# Nanobody variants against Campylobacter NosG

The target is NosG, the periplasmic component of the Campylobacter menaquinol dehydrogenase NosGH.

Target sequence: MDRRNFMIIGSAAAVAGYAIGKFLPKSSGDKLYLRPPGAVDDFDDLCVKCGQCVQVCPYHSINLLDIEDGYSSGSAHIDAKERGCYLCDLFPCVLACPSGALDHATKVVGDVKMGVAVLSDTAACLSVKRENLSETGIKHLLDRKAYNDREEALKDKIKGKIGQICDLCVTLCPVGDSAIAMSEANLPLIKNGCVGCGVCAEVCPAKIINIAPKMSYDEIYKEKK

Starting nanobody, numbered sequentially rather than by an antibody scheme: QVQLQESGGGLVQAGGSLRLSCTTSGRSLSTLTMSWFRQAPGEEREFVGAINSDVGSTYYADSVKGRFTISRDNAKNTFYLQMNSLKTEDTAVYYCAASIFPHARSPSSYDYWGQGTQVTVSS

Predicted starting complex, target first:
Amino acid sequence: MDRRNFMIIGSAAAVAGYAIGKFLPKSSGDKLYLRPPGAVDDFDDLCVKCGQCVQVCPYHSINLLDIEDGYSSGSAHIDAKERGCYLCDLFPCVLACPSGALDHATKVVGDVKMGVAVLSDTAACLSVKRENLSETGIKHLLDRKAYNDREEALKDKIKGKIGQICDLCVTLCPVGDSAIAMSEANLPLIKNGCVGCGVCAEVCPAKIINIAPKMSYDEIYKEKK
Amino acid sequence: QVQLQESGGGLVQAGGSLRLSCTTSGRSLSTLTMSWFRQAPGEEREFVGAINSDVGSTYYADSVKGRFTISRDNAKNTFYLQMNSLKTEDTAVYYCAASIFPHARSPSSYDYWGQGTQVTVSS
């Protein structure tokens, strides 16, 4: 290949690759992502995709979005069904964020506005069915590697619930009963203290709990008049 | 497994002071949020205050803020509640408790509990 032909072929391939990336639809479409605590409304514009929040998270809850996520690719998110946010005392992810995409004023649970938990398919809830929590049903939680004492203590707490009627979403909520409580109908009820951390979605054996990102309790649970 | 034992309760006059101690065994205090709760007769357990894991930040219920101080000594596995300017409404059984969650305020978020120690504040 002579030098002129190489430059022409290389330039055409680069232009085609760039154009394909610009015109392909995002794999996630208009999906809203669950962001780490303190995420601002324009997080996608401010996140510099540095991964510092990933490195400092002691529960390993934060990952970077894959290339299929289009504009949001490489930005920080939480997959709540894999690992929710456990609401660390000092919010090390916030402290590590260089751009302010995670608001540096985030200091207490009341400052955390990640979203709100929503239940679907409530008939599948093990508590509603009065079913005991089985080791098989939560094997994914038990098999997760623990890298520190906090994660080991979490596994011990989960193990202690095996053989009991399921209440994992209530007992493992890092906010507590201001965010979620068991109703008399044996269905967990989300309360206005919920900040959308995602732990209840992670631990639910029936996988019926999802987090609505950037939504408040009132936006989901209070009816308009 | 964590075991908790309270001491230091007793009778004190209003305006007086008491210091409660909670000794732990088993898991290190540095991985747990340690808390004080109290329960008056016929009432539910009420959050008093906590000292969080790792960094040791403290948090108090509004009813005791400025009067009660929480501290810990990790070398002695001991957790303290200093109660000053006591009022008759502070009369209760005081419990120490431990949680893996740094912001826990509800009794349901606590896995380990002491047996309780009585504090009686006379007028």
């Amino acid at each position: 290949m002579d030098r002129r032909n190489f430059m022409i072929i290389g330039s055409a391939a680069a232009v085609a690759g760039y154009a394909i990336g610009k015109f392909l639809p995002k794999s996630s479409g208009d999906k809203l992502y669950l962001r780490p605590p303190g995420a601002v409304d324009d997080f996608d514009d401010l996140c510099v995709k540095c991964g510092q929040c990933v490195q400092v998270c002691p529960y390993h809850s934060i990952n970077l979005l894959d290339i299929e996520d289009g504009y949001s690719s490489g930005s920080a998110h939480i997959d709540a069904k894999e690992r929710g946010c456990y609401l660390c005392d000092l919010f090390p992810c916030v402290l590590a964020c260089p751009s302010g995409a995670l608001d540096h004023a985030t200091k207490v649970v009341g400052d955390v506005k990640m979203g709100v938990a929503v239940l679907s398919d409530t008939a599948a809830c093990l508590s509603v069915k009065r079913e005991n929590l089985s080791e098989t049903g939560i094997k994914h939680l038990l098999d997760r590697k623990a890298y520190n004492d906090r994660e080991e203590a979490l596994k011990d707490k989960i193990k202690g619930k095996i053989g009991q009627i399921c209440d994992l979403c209530v007992t493992l909520c890092p906010v507590g009963d201001s965010a979620i409580a068991m109703s008399e109908a044996n269905l967990p009820l989300i309360k206005n203290g919920c900040v959308g951390c995602g732990v209840c979605a992670e631990v639910c054996p029936a996988k019926i709990i999802n987090i609505a990102p950037k939504m408040s309790y009132d936006e989901i649970y209070k009816e308009k008049k | 497994q964590v075991q908790l034992q309270e001491s230091g309760g007793g009778l004190v006059q209003a305006g007086g002071s008491l210091r409660l101690s909670c000794t732990t065994s088993g898991r290190s205090l540095s991985t747990l949020t340690m808390s004080w709760f109290r329960q008056a007769p016929g009432e539910e357990r009420e959050f008093v205050g906590a000292i969080n894991s790792d960094v040791g930040s403290t948090y108090y219920a509004d009813s005791v803020k400025g009067r009660f101080t929480i501290s810990r000594d990790n070398a002695k596995n001991t957790f303290y509640l200093q109660m000053n300017s006591l009022k008759t409404e502070d009369t209760a059984v005081y419990y120490c408790a431990a949680s893996i969650f740094p912001h826990a305020r509800s009794p349901s978020s606590y896995d380990y509990w002491g047996q309780g120690t009585q504090v009686t504040v006379s007028s």

All structures and binding outcomes here are computed predictions, and none comes from an experiment.

## 1. F101G

Phe101, in the nanobody's CDR3, rests against target residues Tyr86, Lys157, Leu172 and Pro174. With glycine in its place, predicted affinity falls, and the starting design remains the current lead. The variant has no reliable pose, but removing the whole side chain may leave the loop too flexible.

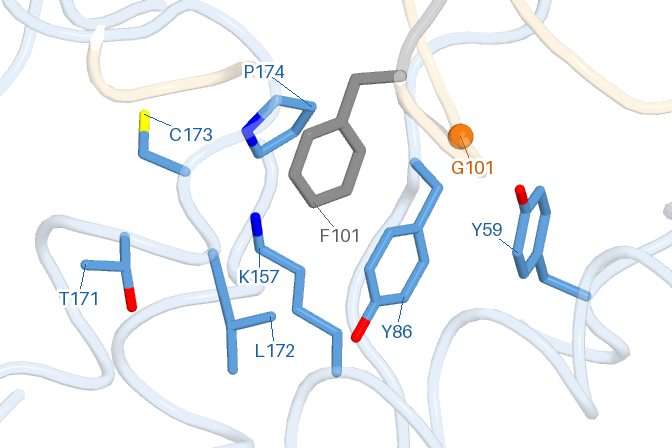
F101G overlaid on the earlier pose, with the old residue in gray, the new in orange, and target residues including Tyr86, Lys157 and Pro174 in blue. Dashes in these pictures mark polar contacts in a single prediction; some don't hold up in repeat predictions, and the text doesn't count them.

## 2. V55T and F101A

Phe101 now becomes alanine, while CDR2 Val55, which lies against the target's Asp89 and Leu90, becomes threonine. The design is predicted to bind better and becomes the current lead.

Thr55 keeps valine's contacts and adds a hydrogen bond to Asp89, while Ala101 retains only the contact with target Pro174. Elsewhere on the binder, Pro102 meets Pro174, the Ile100 backbone hydrogen-bonds to target Arg150, and Ser108 bonds to target Asp177. Alanine may let the loop resettle without glycine's floppiness, though neither mutation can be credited separately.

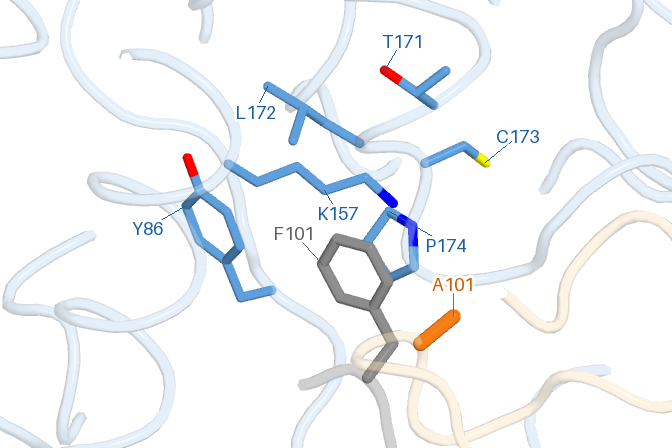
F101A beside target Tyr86, Lys157, Leu172 and Pro174.

## 3. D54N and S109R

The binder's Asp54 forms a salt bridge with target Arg150, close to the like-charged target Asp89, and its Ser109 hydrogen-bonds to the backbone of target Asp177. Changing them to asparagine and arginine makes predicted affinity fall sharply. No dependable pose emerges. Neutralizing the salt bridge or fitting a long cation against the target's loop could each be responsible.

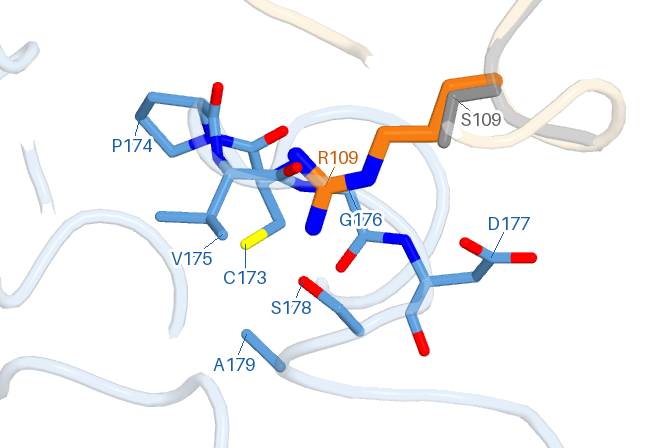
S109R overlaid on the earlier pose, near target Pro174, Gly176 and Asp177.

## 4. S106N

Asparagine replaces CDR3 Ser106, a hydrogen-bond partner of the target's Asp177. This design ranks far worse than the current lead and cannot be placed with confidence. Asparagine can also donate hydrogen bonds, so the site probably depends on serine's short reach and small size.

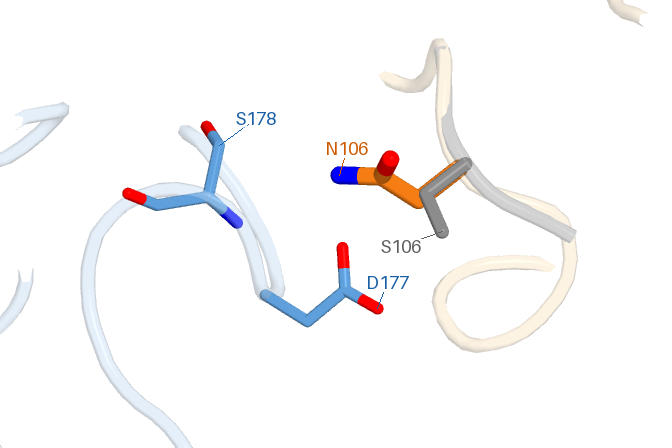
S106N overlaid on the earlier pose, with target Asp177 and Ser178.

## 5. H103N

In CDR3, His103 hydrogen-bonds to the backbone of target Leu87 and sits against target Leu87, Asp89 and Val109. Asparagine here is strongly disfavored by the calculation. Its contacts are uncertain, but a smaller amide plausibly cannot supply the ring's combination of packing and a well-aimed hydrogen bond.

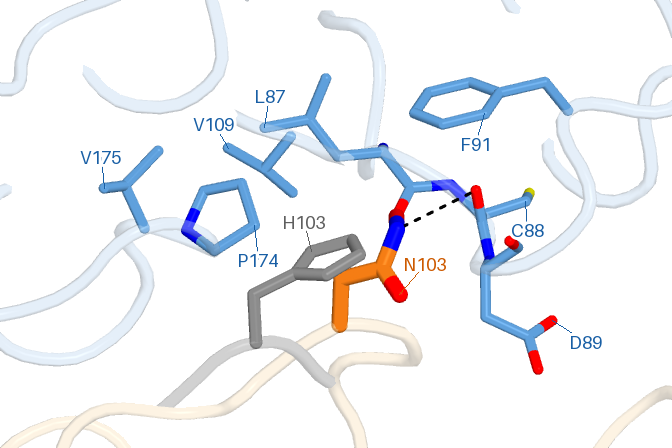
H103N among target Leu87, Cys88, Asp89 and Val109.

## 6. D54E

This mutation lengthens CDR2 Asp54, the salt-bridge partner of target Arg150, by one methylene. The variant is predicted to bind more weakly than the current lead. Glu54 keeps the bridge, but the binder's Asn52 loses its hydrogen bond to target Asp89. The extra length may disturb the neighboring CDR2 contacts even though the charge is preserved.

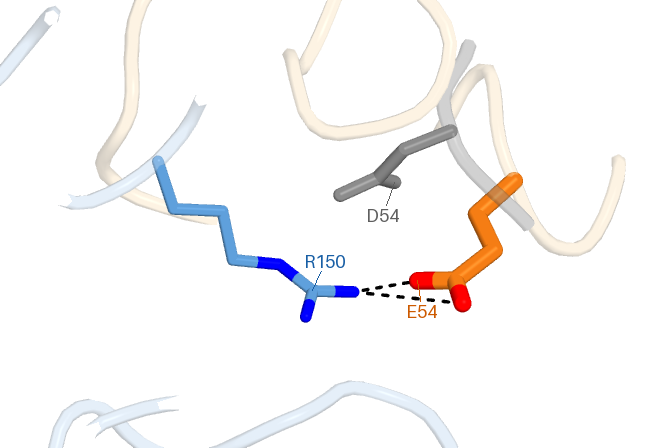
D54E and target Arg150.

## 7. L32I and S108W

CDR1 Leu32, which only grazes target Arg150, becomes isoleucine, and CDR3 Ser108, hydrogen-bonded to target Asp177, becomes tryptophan. Predicted affinity falls steeply, and the binding geometry is unresolved. A bulky indole beside the carboxylate is a plausible cause, although the altered branching at position 32 may contribute.

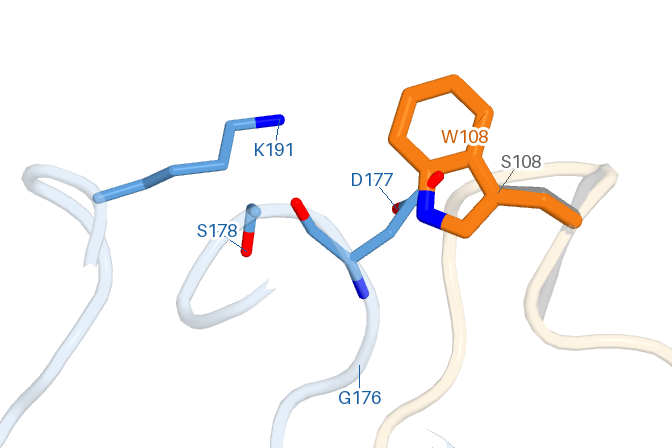
S108W overlaid on the earlier pose, near target Gly176, Asp177 and Lys191.

## 8. S57Y and S108F

Two binder serines become aromatic: Ser57, in light contact with target Asp89 and Leu90, and Ser108, the partner of target Asp177. The pair is predicted to bind much worse than the current lead, with no trustworthy pose. Both serines face acidic loop residues, where large rings may be hard to accommodate, but their effects cannot be separated.

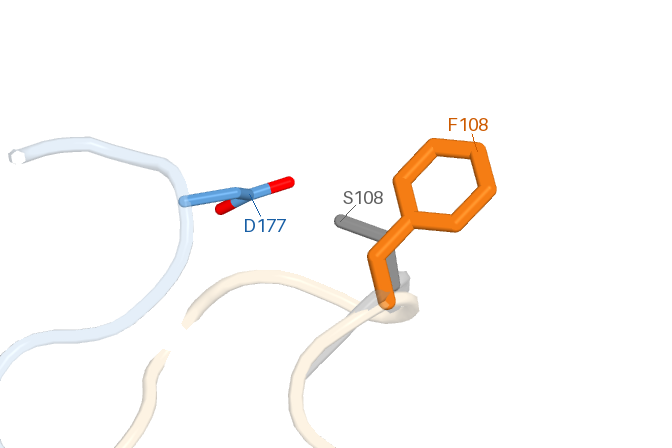
S108F overlaid on the earlier pose, beside target Asp177.

## 9. H103F

Phenylalanine replaces the binder's His103, which bonds to the target's Leu87 backbone and contacts its Asp89 and Val109. The design ranks far below the current lead and yields no convincing pose. Phenylalanine offers a ring without hydrogen-bonding atoms. Taken with H103N, this suggests that the site needs both histidine's shape and its polarity.

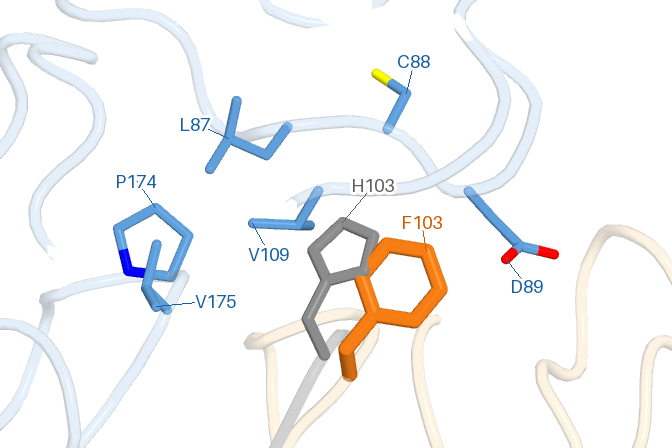
H103F among target Leu87, Asp89, Val109 and Pro174.

## 10. S30N and T33W

In CDR1, Ser30 brushes the target's Asp149 and Thr33 brushes its Arg150. With asparagine and tryptophan at these positions, the nanobody is predicted to bind far more weakly. There is no reliable pose, and such marginal original contacts do not explain the loss. Tryptophan might simply be too large for the space.

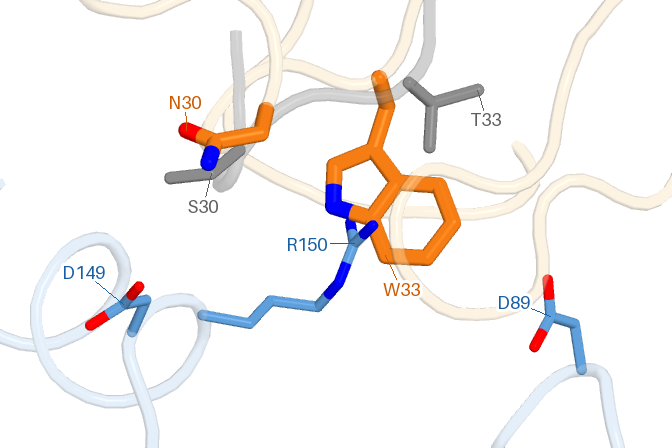
T33W and S30N overlaid on the earlier pose, with target Asp89, Asp149 and Arg150.

## 11. S108H

Binder Ser108, hydrogen-bonded to target Asp177, now changes alone, to histidine. The calculation disfavors the mutation, so design 2 is still the current lead. His108 loses the bond and only skims Asp177. Along with the tryptophan and phenylalanine designs, this suggests that rings fit poorly here.

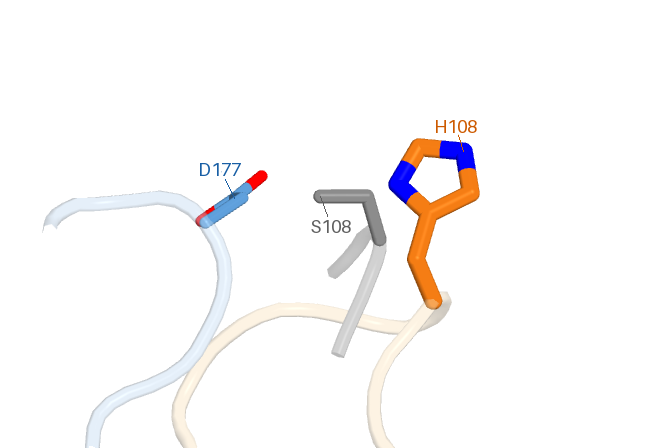
S108H next to target Asp177.

## 12. L32Y

Tyrosine replaces CDR1 Leu32, which makes only glancing contact with target Arg150. Predicted affinity rises, and L32Y joins V55T and F101A in the current lead.

Tyr32 lies against Ala153 on a target helix, and binder Arg27 gains contact with target Glu152. Alanine's small side chain probably leaves room for a ring to cover the helix surface. That packing appears to outweigh the loss of the hydrogen bonds from binder Ile100 to target Arg150 and from binder Ser108 and Ser109 to target Asp177.

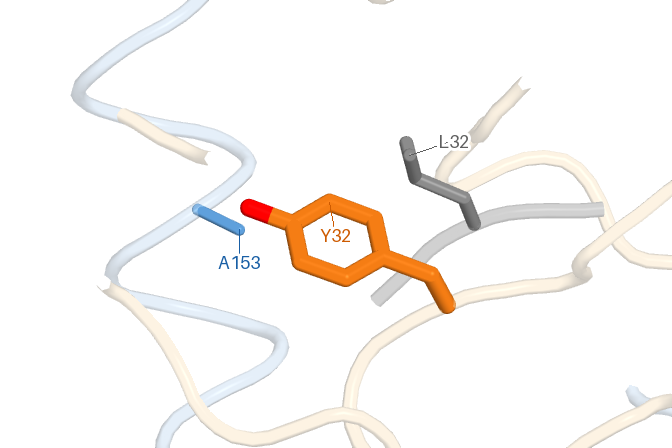
L32Y and target Ala153.

## 13. H103I and D111Y

Binder His103, bonded to the target's Leu87 backbone and touching its Val109, becomes isoleucine. Binder Asp111, salt-bridged to target Lys157, becomes tyrosine. The result ranks far worse than the current lead and has no well-defined pose. Isoleucine's side chain cannot make the hydrogen bond and tyrosine lacks the charge, so either loss could matter.

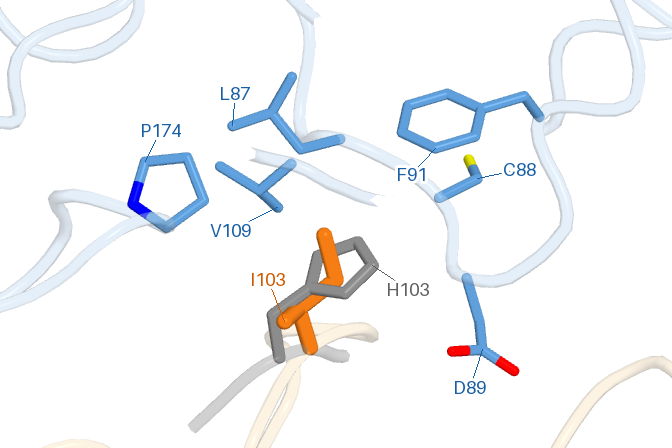
H103I among target Leu87, Asp89, Phe91 and Val109.

## 14. R27L and D111Q

CDR1 Arg27 lies along target Glu152 and Ala153 and pairs with target Asp156, while CDR3 Asp111 pairs with target Lys157. Replacing them with uncharged leucine and glutamine causes a large fall in predicted affinity.

Leu27 makes no consistent contact, Gln111 hardly reaches Lys157, and the bridge from binder Asp54 to target Arg150 also disappears. The hydrogen bonds lost in design 12 return, but they seem a poor substitute for charge pairing along the helix.

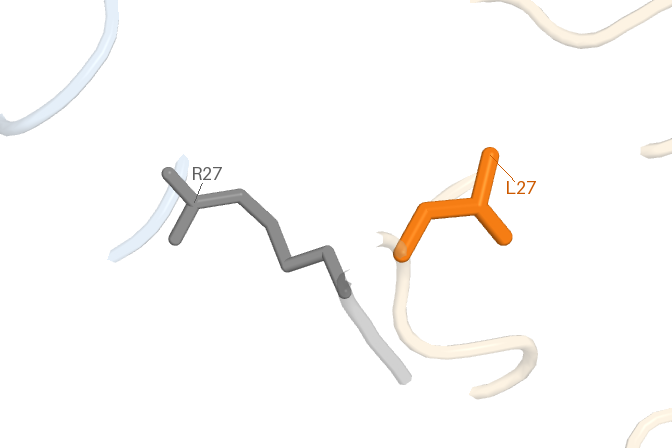
R27L, with the earlier binder overlaid on the new pose and no target residue near enough to draw.

## 15. S109Q

In the current lead, binder Ser109 has only faint contact with target Lys157 and Gly176. The glutamine variant is predicted to bind more tightly, and the mutation is carried forward. Gln109 hydrogen-bonds to the backbone of target Pro174 and rests on Gly176. Its longer, neutral side chain likely reaches a backbone group that serine cannot.

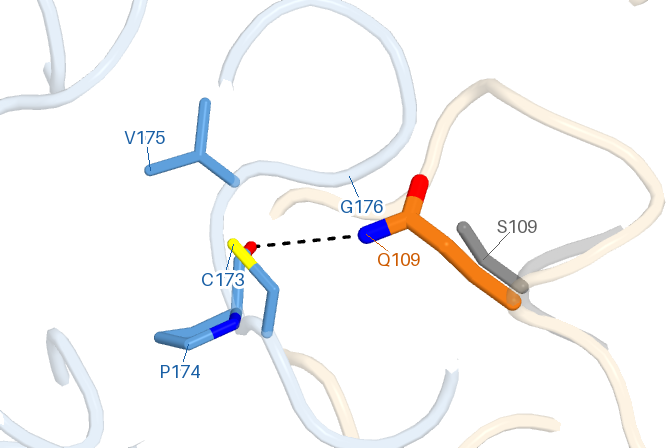
S109Q beside target Pro174, Val175 and Gly176.

## 16. T31R

Arginine replaces CDR1 Thr31, which sits against the target's Asp149 and Arg150. This design ranks worse than the current lead, so threonine stays. Arg31 keeps both contacts but brings its positive charge close to Arg150, and that repulsion probably outweighs any attraction to Asp149.

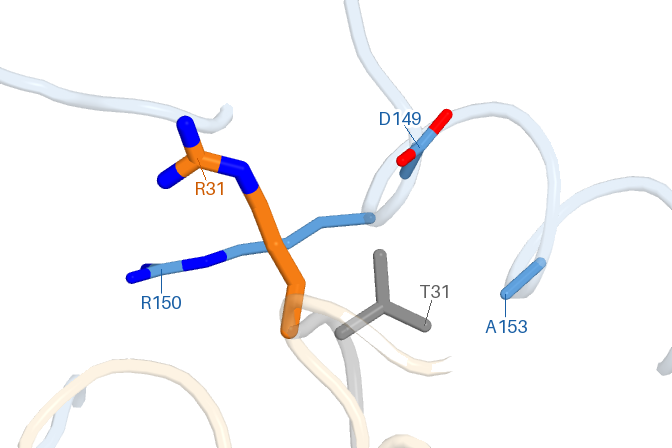
T31R with target Asp149, Arg150 and Ala153.

## The final design

Design 15 is the best overall, carrying L32Y, V55T, F101A and S109Q. It is predicted to bind far better than the starting nanobody, with moderate confidence in the modelled interface.

Final sequence: QVQLQESGGGLVQAGGSLRLSCTTSGRSLSTYTMSWFRQAPGEEREFVGAINSDTGSTYYADSVKGRFTISRDNAKNTFYLQMNSLKTEDTAVYYCAASIAPHARSPSQYDYWGQGTQVTVSS

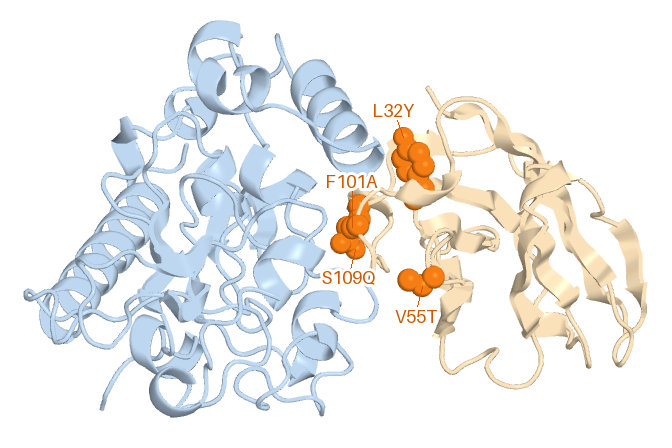
The final complex, with NosG in pale blue, the nanobody in pale orange and the mutated side chains as orange spheres.

## What NosG wants from a binder

Along the target helix, the predictions favor complementary charges: binder Arg27, Asp54 and Asp111 opposite target Asp156, Arg150 and Lys157, respectively. Binder Ile100 adds nonpolar packing against the helix's Ala153, Leu154 and Lys157, and binder Thr31 offers a neutral contact beside Arg150.

On the target's loops, they favor polar side chains of particular lengths. Binder Thr55 and Ser57 hydrogen-bond to target Asp89, with binder Asn52 and Pro102 packed alongside. In CDR3, His103 bonds to the target's Leu87 backbone, Ser106 to its Asp177, and Gln109 to its Pro174 backbone. Tyrosine at binder position 32 is also favored, as is alanine at 101 when paired with Thr55, although neither is among the final model's main contacts.

The calculations argue against glycine at binder position 101, arginine at 31, a longer acid at 54, asparagine at 106, rings at 108 and the tested replacements of His103. Designs that remove salt-bridging charges or put aromatics at 33 or 57 also rank poorly, though that evidence comes only from paired mutations.